The target is an AsnC/Lrp ligand binding domain-containing transcription regulator from Actinomycetes.

Target sequence: MITAIVMIHAEAARIPETAQALADLEGVAEVYSCAGDVDLIAVVRVRDHEQIAEVVTQRINKTAGVLRTDTHIAFKSYARADVEAGFSIGE

Starting nanobody, numbered sequentially along the chain: QVQLQESGGGLVQAGGSLRLSCAASGSIRSRDYMGWYRQAPGKQREFVAISTGGKTYAAGSVKGRFTISRDNAKNTVYLQMNSLEPEDTAVYYCNVFTNTAYYWGQGTQVTVSA

Computed backbone of the complex, before any changes:
């Protein structure tokens, strides 16, 4: 699993609608509405690096209300040991 | 679109050094991602180092032995590889991620002999 953190500037009048639309996209795991200079943060989780480009360019960037994006590719995640040892316990 | 041209790979003895280069053609902004990944035989491709917006990040596995640098005027990214170990043997891929697309080079072989 590969993770990217996408910082999003969005049309102010449409932020709730944009956030929900982003959350519904395939490859987008989570969306946060944020204080500060970015409006939304989307967490992208995919199997291959090439899929990051598909999610960002073909889904996130094409969502109504998205003005600009800035993608941070995550190369390692850190968590408490019991979370990192987590397994797929089924489907 | 962007085309990537890698150079600098080869055979080197353990403890030696190599410098990889990757020149990109096309329109690349300083905030776009340029970096290096590697793939050893039978293993998944792994992140090595990346440069974006004047910042650099390197994988813990290369522990300050590898240094990424970038010349935005030449659209070129470099990987200085010092204190090479046999475990660094892999195909090294240049990568560019713009906000619109992901580009990969053809790869350059690095072989580190004991």
């Amino acid at each position: 699993m590969i993770t990217a953190i996408v910082m999003i500037h969005a049309e102010a009048a449409r932020i709730p609608e944009t956030a929900q639309a982003l959350a519904d996209l395939e490859g987008v795991a989570e969306v946060y509405s944020c204080a500060g200079d970015v409006d939304l943060i989307a967490v992208v989780r995919v199997r291959d690096h090439e899929q990051i480009a598909e999610v960002v360019t073909q889904r996130i960037n094409k969502t109504a209300g998205v003005l600009r994006t800035d993608t941070h590719i995550a190369f390692k995640s850190y968590a408490r040991a019991d979370v990192e040892a987590g397994f797929s316990i089924g489907e | 679109q962007v085309q990537l041209q890698e150079s600098g790979g080869g055979l080197v003895q353990a403890g030696g050094s190599l410098r990889l280069s990757c020149a990109a053609s096309g329109s690349i902004r300083s905030r776009d991602y340029m970096g290096w990944y590697r793939q050893a035989p039978g293993k998944q491709r792994e992140f090595v180092a990346i440069s974006t917006g004047g910042k650099t990040y390197a994988a813990g596995s290369v522990k300050g032995r590898f240094t990424i640098s970038r010349d935005n005027a030449k659209n070129t990214v470099y990987l200085q590889m010092n204190s090479l170990e046999p475990e660094d043997t892999a195909v090294y891929y240049c990568n560019v991620f713009t906000n619109t697309a992901y580009y990969w080079g053809q790869g350059t072989q690095v072989t580190v002999s004991a």

All structures and changes in binding described here were computed, not measured in the lab.

## Round 1: K55R

The first substitution exchanged one positive side chain for another in the binder's CDR2, where Lys55 had no consistent contact with the target. Predicted affinity was essentially unchanged. Arg55 found no steady partner either, and although binder Tyr102 gained contact with target Glu50, the starting design remained the incumbent.

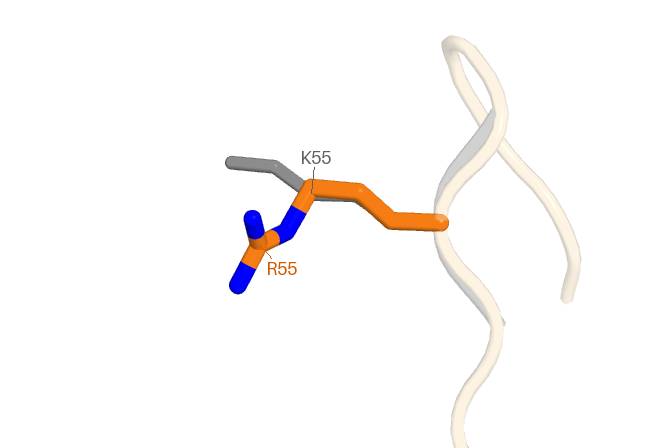
K55R, with the old side chain gray and the new one orange; target residues, blue in the close-ups, are too distant to appear here. In every panel, a dashed line is a polar contact in that particular model; a bond that most other predictions lack is treated as absent in the text.

## Round 2: N99L

In CDR3, leucine replaced Asn99, which hydrogen-bonded to target Thr69 and, through its own backbone, to target Asn61. Predicted affinity decreased, and the variant could not be placed reliably on the target. Leucine is close to asparagine in size, but its side chain cannot form hydrogen bonds, so the loss of polarity was a likely cause.

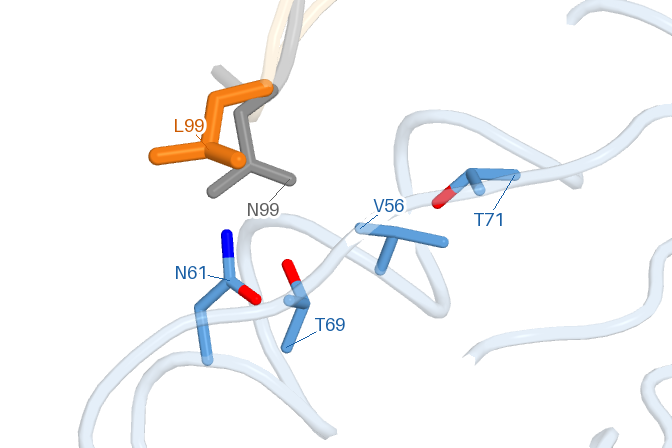
N99L laid onto the incumbent's pose, with target Val56, Asn61, Thr69 and Thr71.

## Round 3: I50L

Ile50 in CDR2, which rested against target Phe75, was changed to its isomer leucine. This increased predicted affinity, and the variant became the incumbent. Leu50 met the same ring. Moving the side chain's branch point outward may have improved the hydrophobic fit, though the contacts alone did not explain the gain.

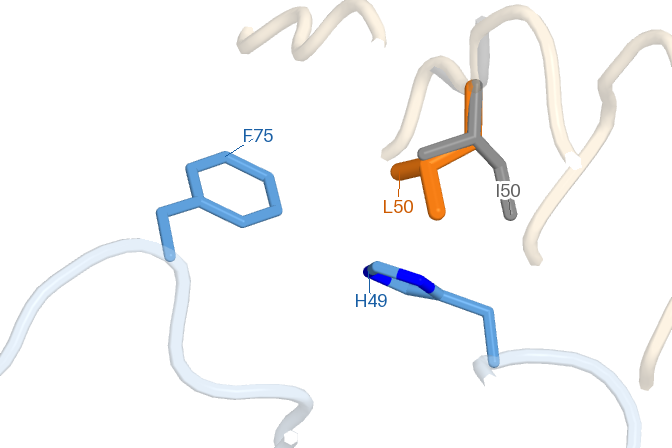
I50L, with the old binder laid onto the new pose beside target His49 and Phe75.

## Round 4: A58S

Serine added a hydroxyl group at CDR2 position 58, where alanine had no lasting contact with the target. Predicted affinity stayed level, and the substitution was not kept. Ser58 also stayed clear of the target, and a new hydrogen bond from binder Asn99 to the backbone of target Thr71 brought no evident benefit.

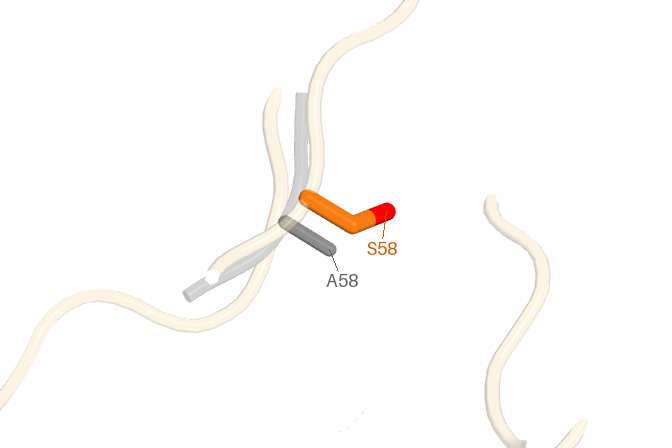
A58S, with no target residue near enough to be drawn.

## Round 5: T56E

Thr56 in CDR2, which only grazed target Phe75, was replaced with glutamate. The result was a decrease in predicted affinity, with no dependable model of the complex. A longer, charged side chain may have been unwelcome near the hydrophobic ring, or threonine may have helped to shape the loop.

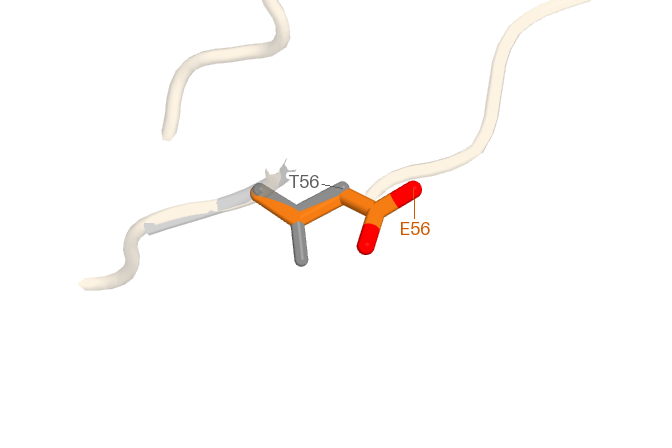
T56E laid onto the incumbent's pose, with no target residue in drawing range.

## Round 6: N99F

Phenylalanine was tried in place of CDR3 Asn99, whose backbone hydrogen-bonded to target Asn61 in the incumbent. Predicted affinity decreased sharply, and the binding geometry became uncertain. Together with N99L, this suggested that the site disfavored hydrophobic side chains, particularly bulky ones.

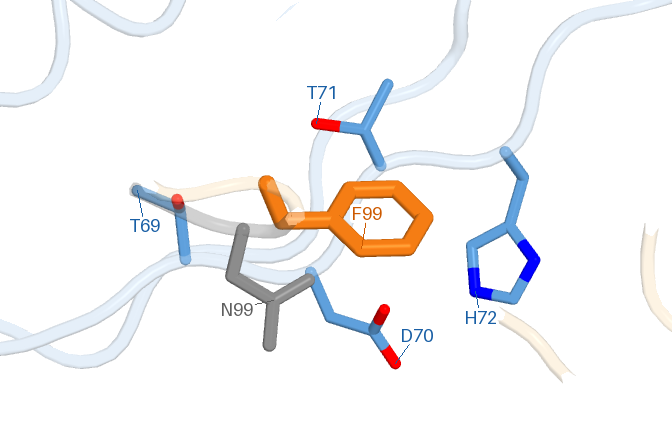
N99F laid onto the incumbent's pose, with target Thr69, Asp70, Thr71 and His72.

## Round 7: Y33E

This round put glutamate at CDR1 position 33. Tyr33 hydrogen-bonded to the backbone of target Thr71 and Ile73 and also lay against Ile73. A large decrease in predicted affinity followed, and no trustworthy pose emerged. Glutamate probably could not stand in for tyrosine along this target strand, since it is shorter, has no ring for packing and normally cannot donate a side-chain hydrogen bond.

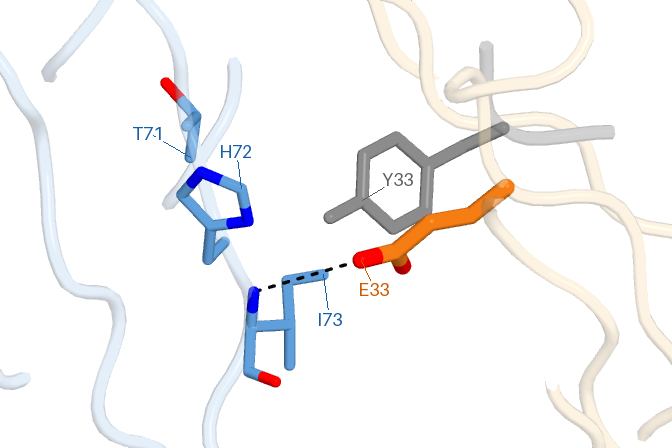
Y33E beside target Thr71, His72 and Ile73.

## Round 8: N99D

Asn99 in CDR3, with its backbone hydrogen bond to target Asn61, was changed to aspartate, which has nearly the same shape but a negative charge. Predicted affinity increased, and N99D joined I50L in the incumbent.

Asp99 kept the bond to Asn61, hydrogen-bonded to target Thr69 and to both the side chain and backbone of Thr71, and nestled against Val56, Asp70 and Thr71. A carboxylate is a strong acceptor for hydroxyl and backbone NH groups, and this network apparently outweighed any repulsion from the nearby target Asp70.

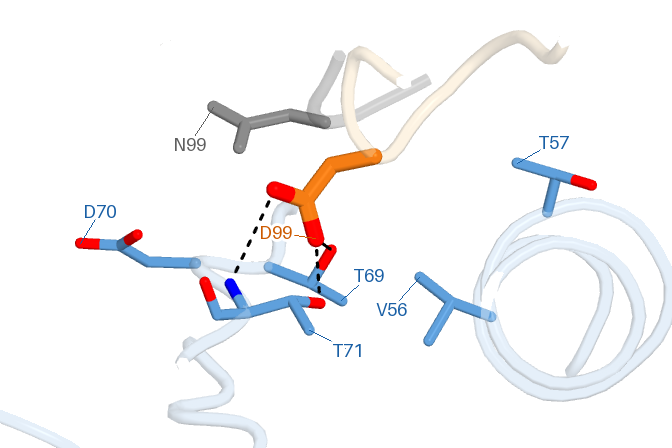
N99D among target Val56, Thr57, Thr69, Asp70 and Thr71.

## Round 9: Y102Q

Further along CDR3, glutamine replaced Tyr102, which leaned on Ala53 in a target helix. Predicted affinity decreased steeply, leaving the complex without a well-defined arrangement. A flexible, polar amide was plausibly a poor cover for the alanine's methyl group.

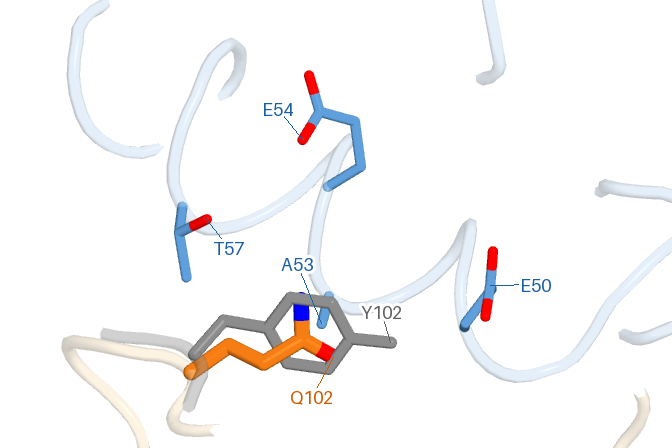
Y102Q near target Glu50, Ala53, Glu54 and Thr57.

## Round 10: Y102F

The same Tyr102 was next changed to phenylalanine, removing the hydroxyl from the side chain that met target Ala53. This also caused a large decrease in predicted affinity, and the variant had no reliable pose. A ring alone was evidently not enough, but the tyrosine had shown no hydrogen bond to the target, so the contacts left the loss unexplained.

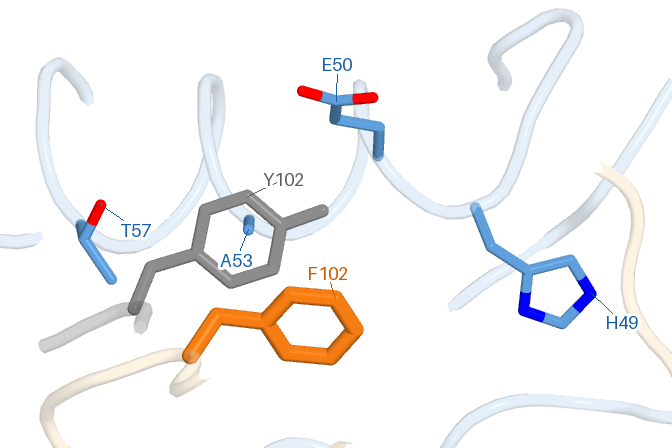
Y102F near target His49, Glu50, Ala53 and Thr57.

## Round 11: Y57M

Tyr57 in CDR2, which sat against target Phe75, was exchanged for methionine. Predicted affinity hardly moved, and the incumbent stood. Met57 reached both His49 and Phe75 on the target, while binder Lys55 also settled against Phe75. The flexible chain may simply have traded aromatic packing for contacts of similar worth.

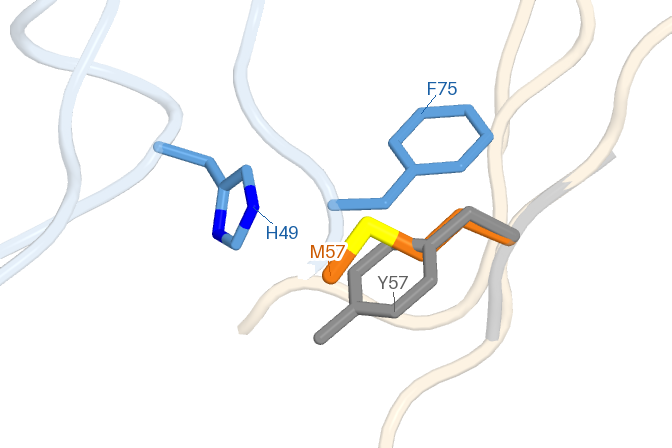
Y57M with target His49 and Phe75.

## Round 12: K55R

Arginine was tried again at CDR2 position 55, now in a design carrying I50L and N99D, where Lys55 just brushed target Phe75. There was no appreciable change in predicted affinity, so lysine stayed. Arg55 made fuller contact with the ring, but packing at what seemed to be the rim of the interface may have counted for little.

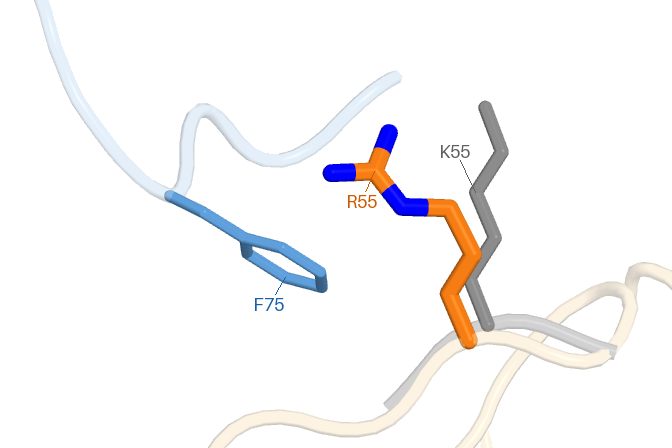
K55R next to target Phe75.

## Round 13: A101G

Glycine removed the methyl group of CDR3 Ala101, a residue in only glancing contact with target Thr57. Predicted affinity decreased greatly. Gly101 still skimmed Thr57, but binder Asp99 lost its packing with target Val56 and its hydrogen bond to Thr69, and framework Tyr37 lost contact with target Glu50. Glycine frees the backbone, so the alanine had probably helped to hold CDR3 in position.

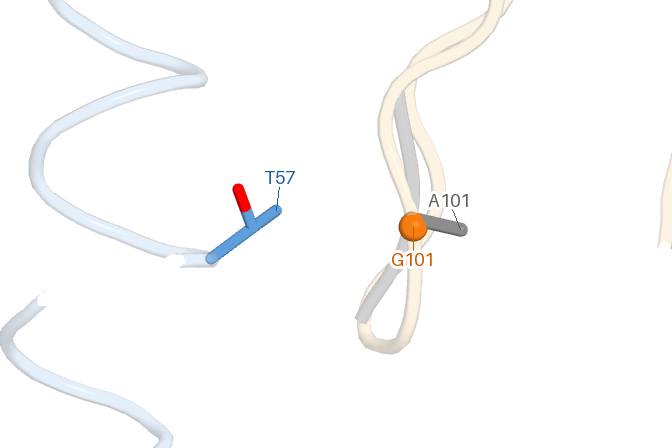
A101G next to target Thr57.

## Round 14: Y102L

Leucine was the next replacement for Tyr102, the CDR3 residue lying against target Ala53. Predicted affinity increased, and Y102L was carried forward with I50L and N99D. Leu102 covered the same alanine. Being less polar than glutamine and more compact than either aromatic residue, it may have fitted the helix surface more closely, though the unchanged contact could not confirm this.

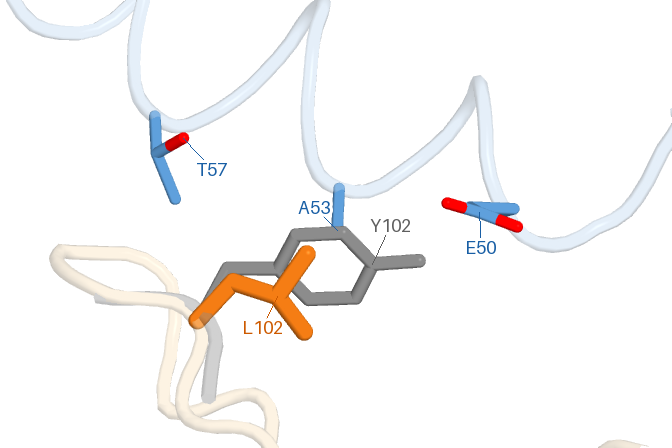
Y102L near target Glu50, Ala53 and Thr57.

## Round 15: Y57M

Methionine was retested at CDR2 position 57 in the new incumbent, where Tyr57 still contacted target Phe75. Predicted affinity again held steady, and tyrosine was retained. As before, Met57 touched target His49 and Phe75, and binder Lys55 gained contact with Phe75. Extra contacts did not by themselves mean stronger predicted binding.

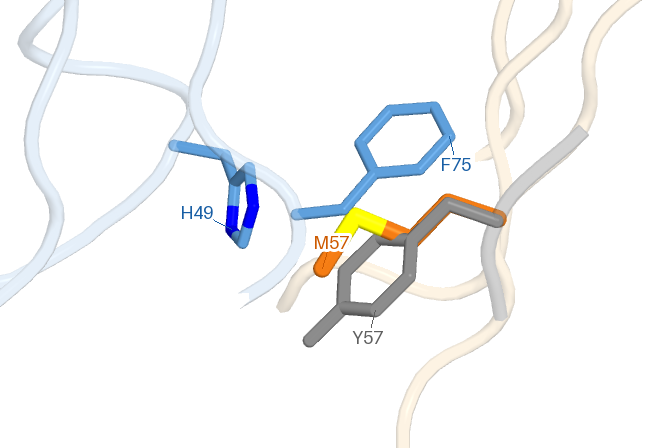
Y57M in the Leu102 background, with target His49 and Phe75.

## Round 16: D99G

Glycine removed the side chain of CDR3 Asp99, a residue that hydrogen-bonded to target Asn61, Thr69 and Thr71 and also pressed against Val56 and Asp70. Predicted affinity decreased by a wide margin, and the incumbent was kept.

Gly99 still bonded to Thr71 through its backbone, and binder Thr100 took over hydrogen bonds to Asn61 and Thr69, but binder Phe97 lost contact with target Thr57. The loop appeared to have rearranged without making up for the missing carboxylate.

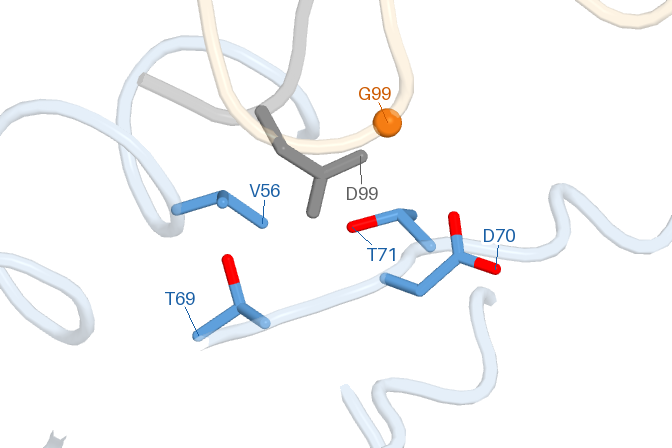
D99G among target Val56, Thr69, Asp70 and Thr71.

## The final design

The best design combined I50L, N99D and Y102L. Its predicted affinity was far higher than that of the starting nanobody, although the interface was modelled with only moderate confidence.

Final sequence: QVQLQESGGGLVQAGGSLRLSCAASGSIRSRDYMGWYRQAPGKQREFVALSTGGKTYAAGSVKGRFTISRDNAKNTVYLQMNSLEPEDTAVYYCNVFTDTALYWGQGTQVTVSA

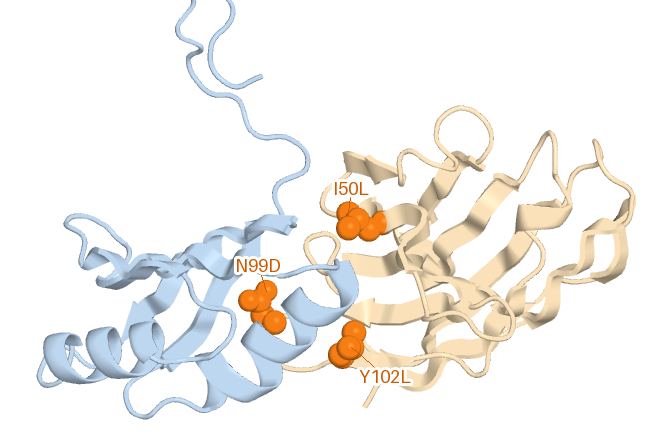
The final complex, with the target pale blue, the binder pale orange and the side chains of Leu50, Asp99 and Leu102 as orange spheres.

## What this target wants from a binder

Along the target strand from Thr69 to Ile73, the predictions favored well-placed hydrogen bonding. Binder position 99 did best with a short polar side chain, aspartate above asparagine, and Tyr33 offered a ring and a hydroxyl to the strand. Binder Arg31, never varied, formed a salt bridge with target Asp70.

On the target's helical surface, the predictions favored leucine at binder position 102 over Ala53, alongside Phe97, which spanned Ala53, Val56 and Thr57. Framework Tyr37, Phe47 and Trp104 packed around target His49 and Glu50, and Arg45 paired with Glu50, though neither these nor Phe97 were tested. At target Phe75, leucine was preferred to isoleucine at binder position 50, while tyrosine and methionine served about equally at 57.

The predictions argued against leucine or phenylalanine at binder position 99, glycine at 99 or 101, glutamate at 33 or 56, and glutamine or phenylalanine at 102. Conservative changes at 55 and 58 made little difference, and every predicted gain came from refining a position that already touched the target.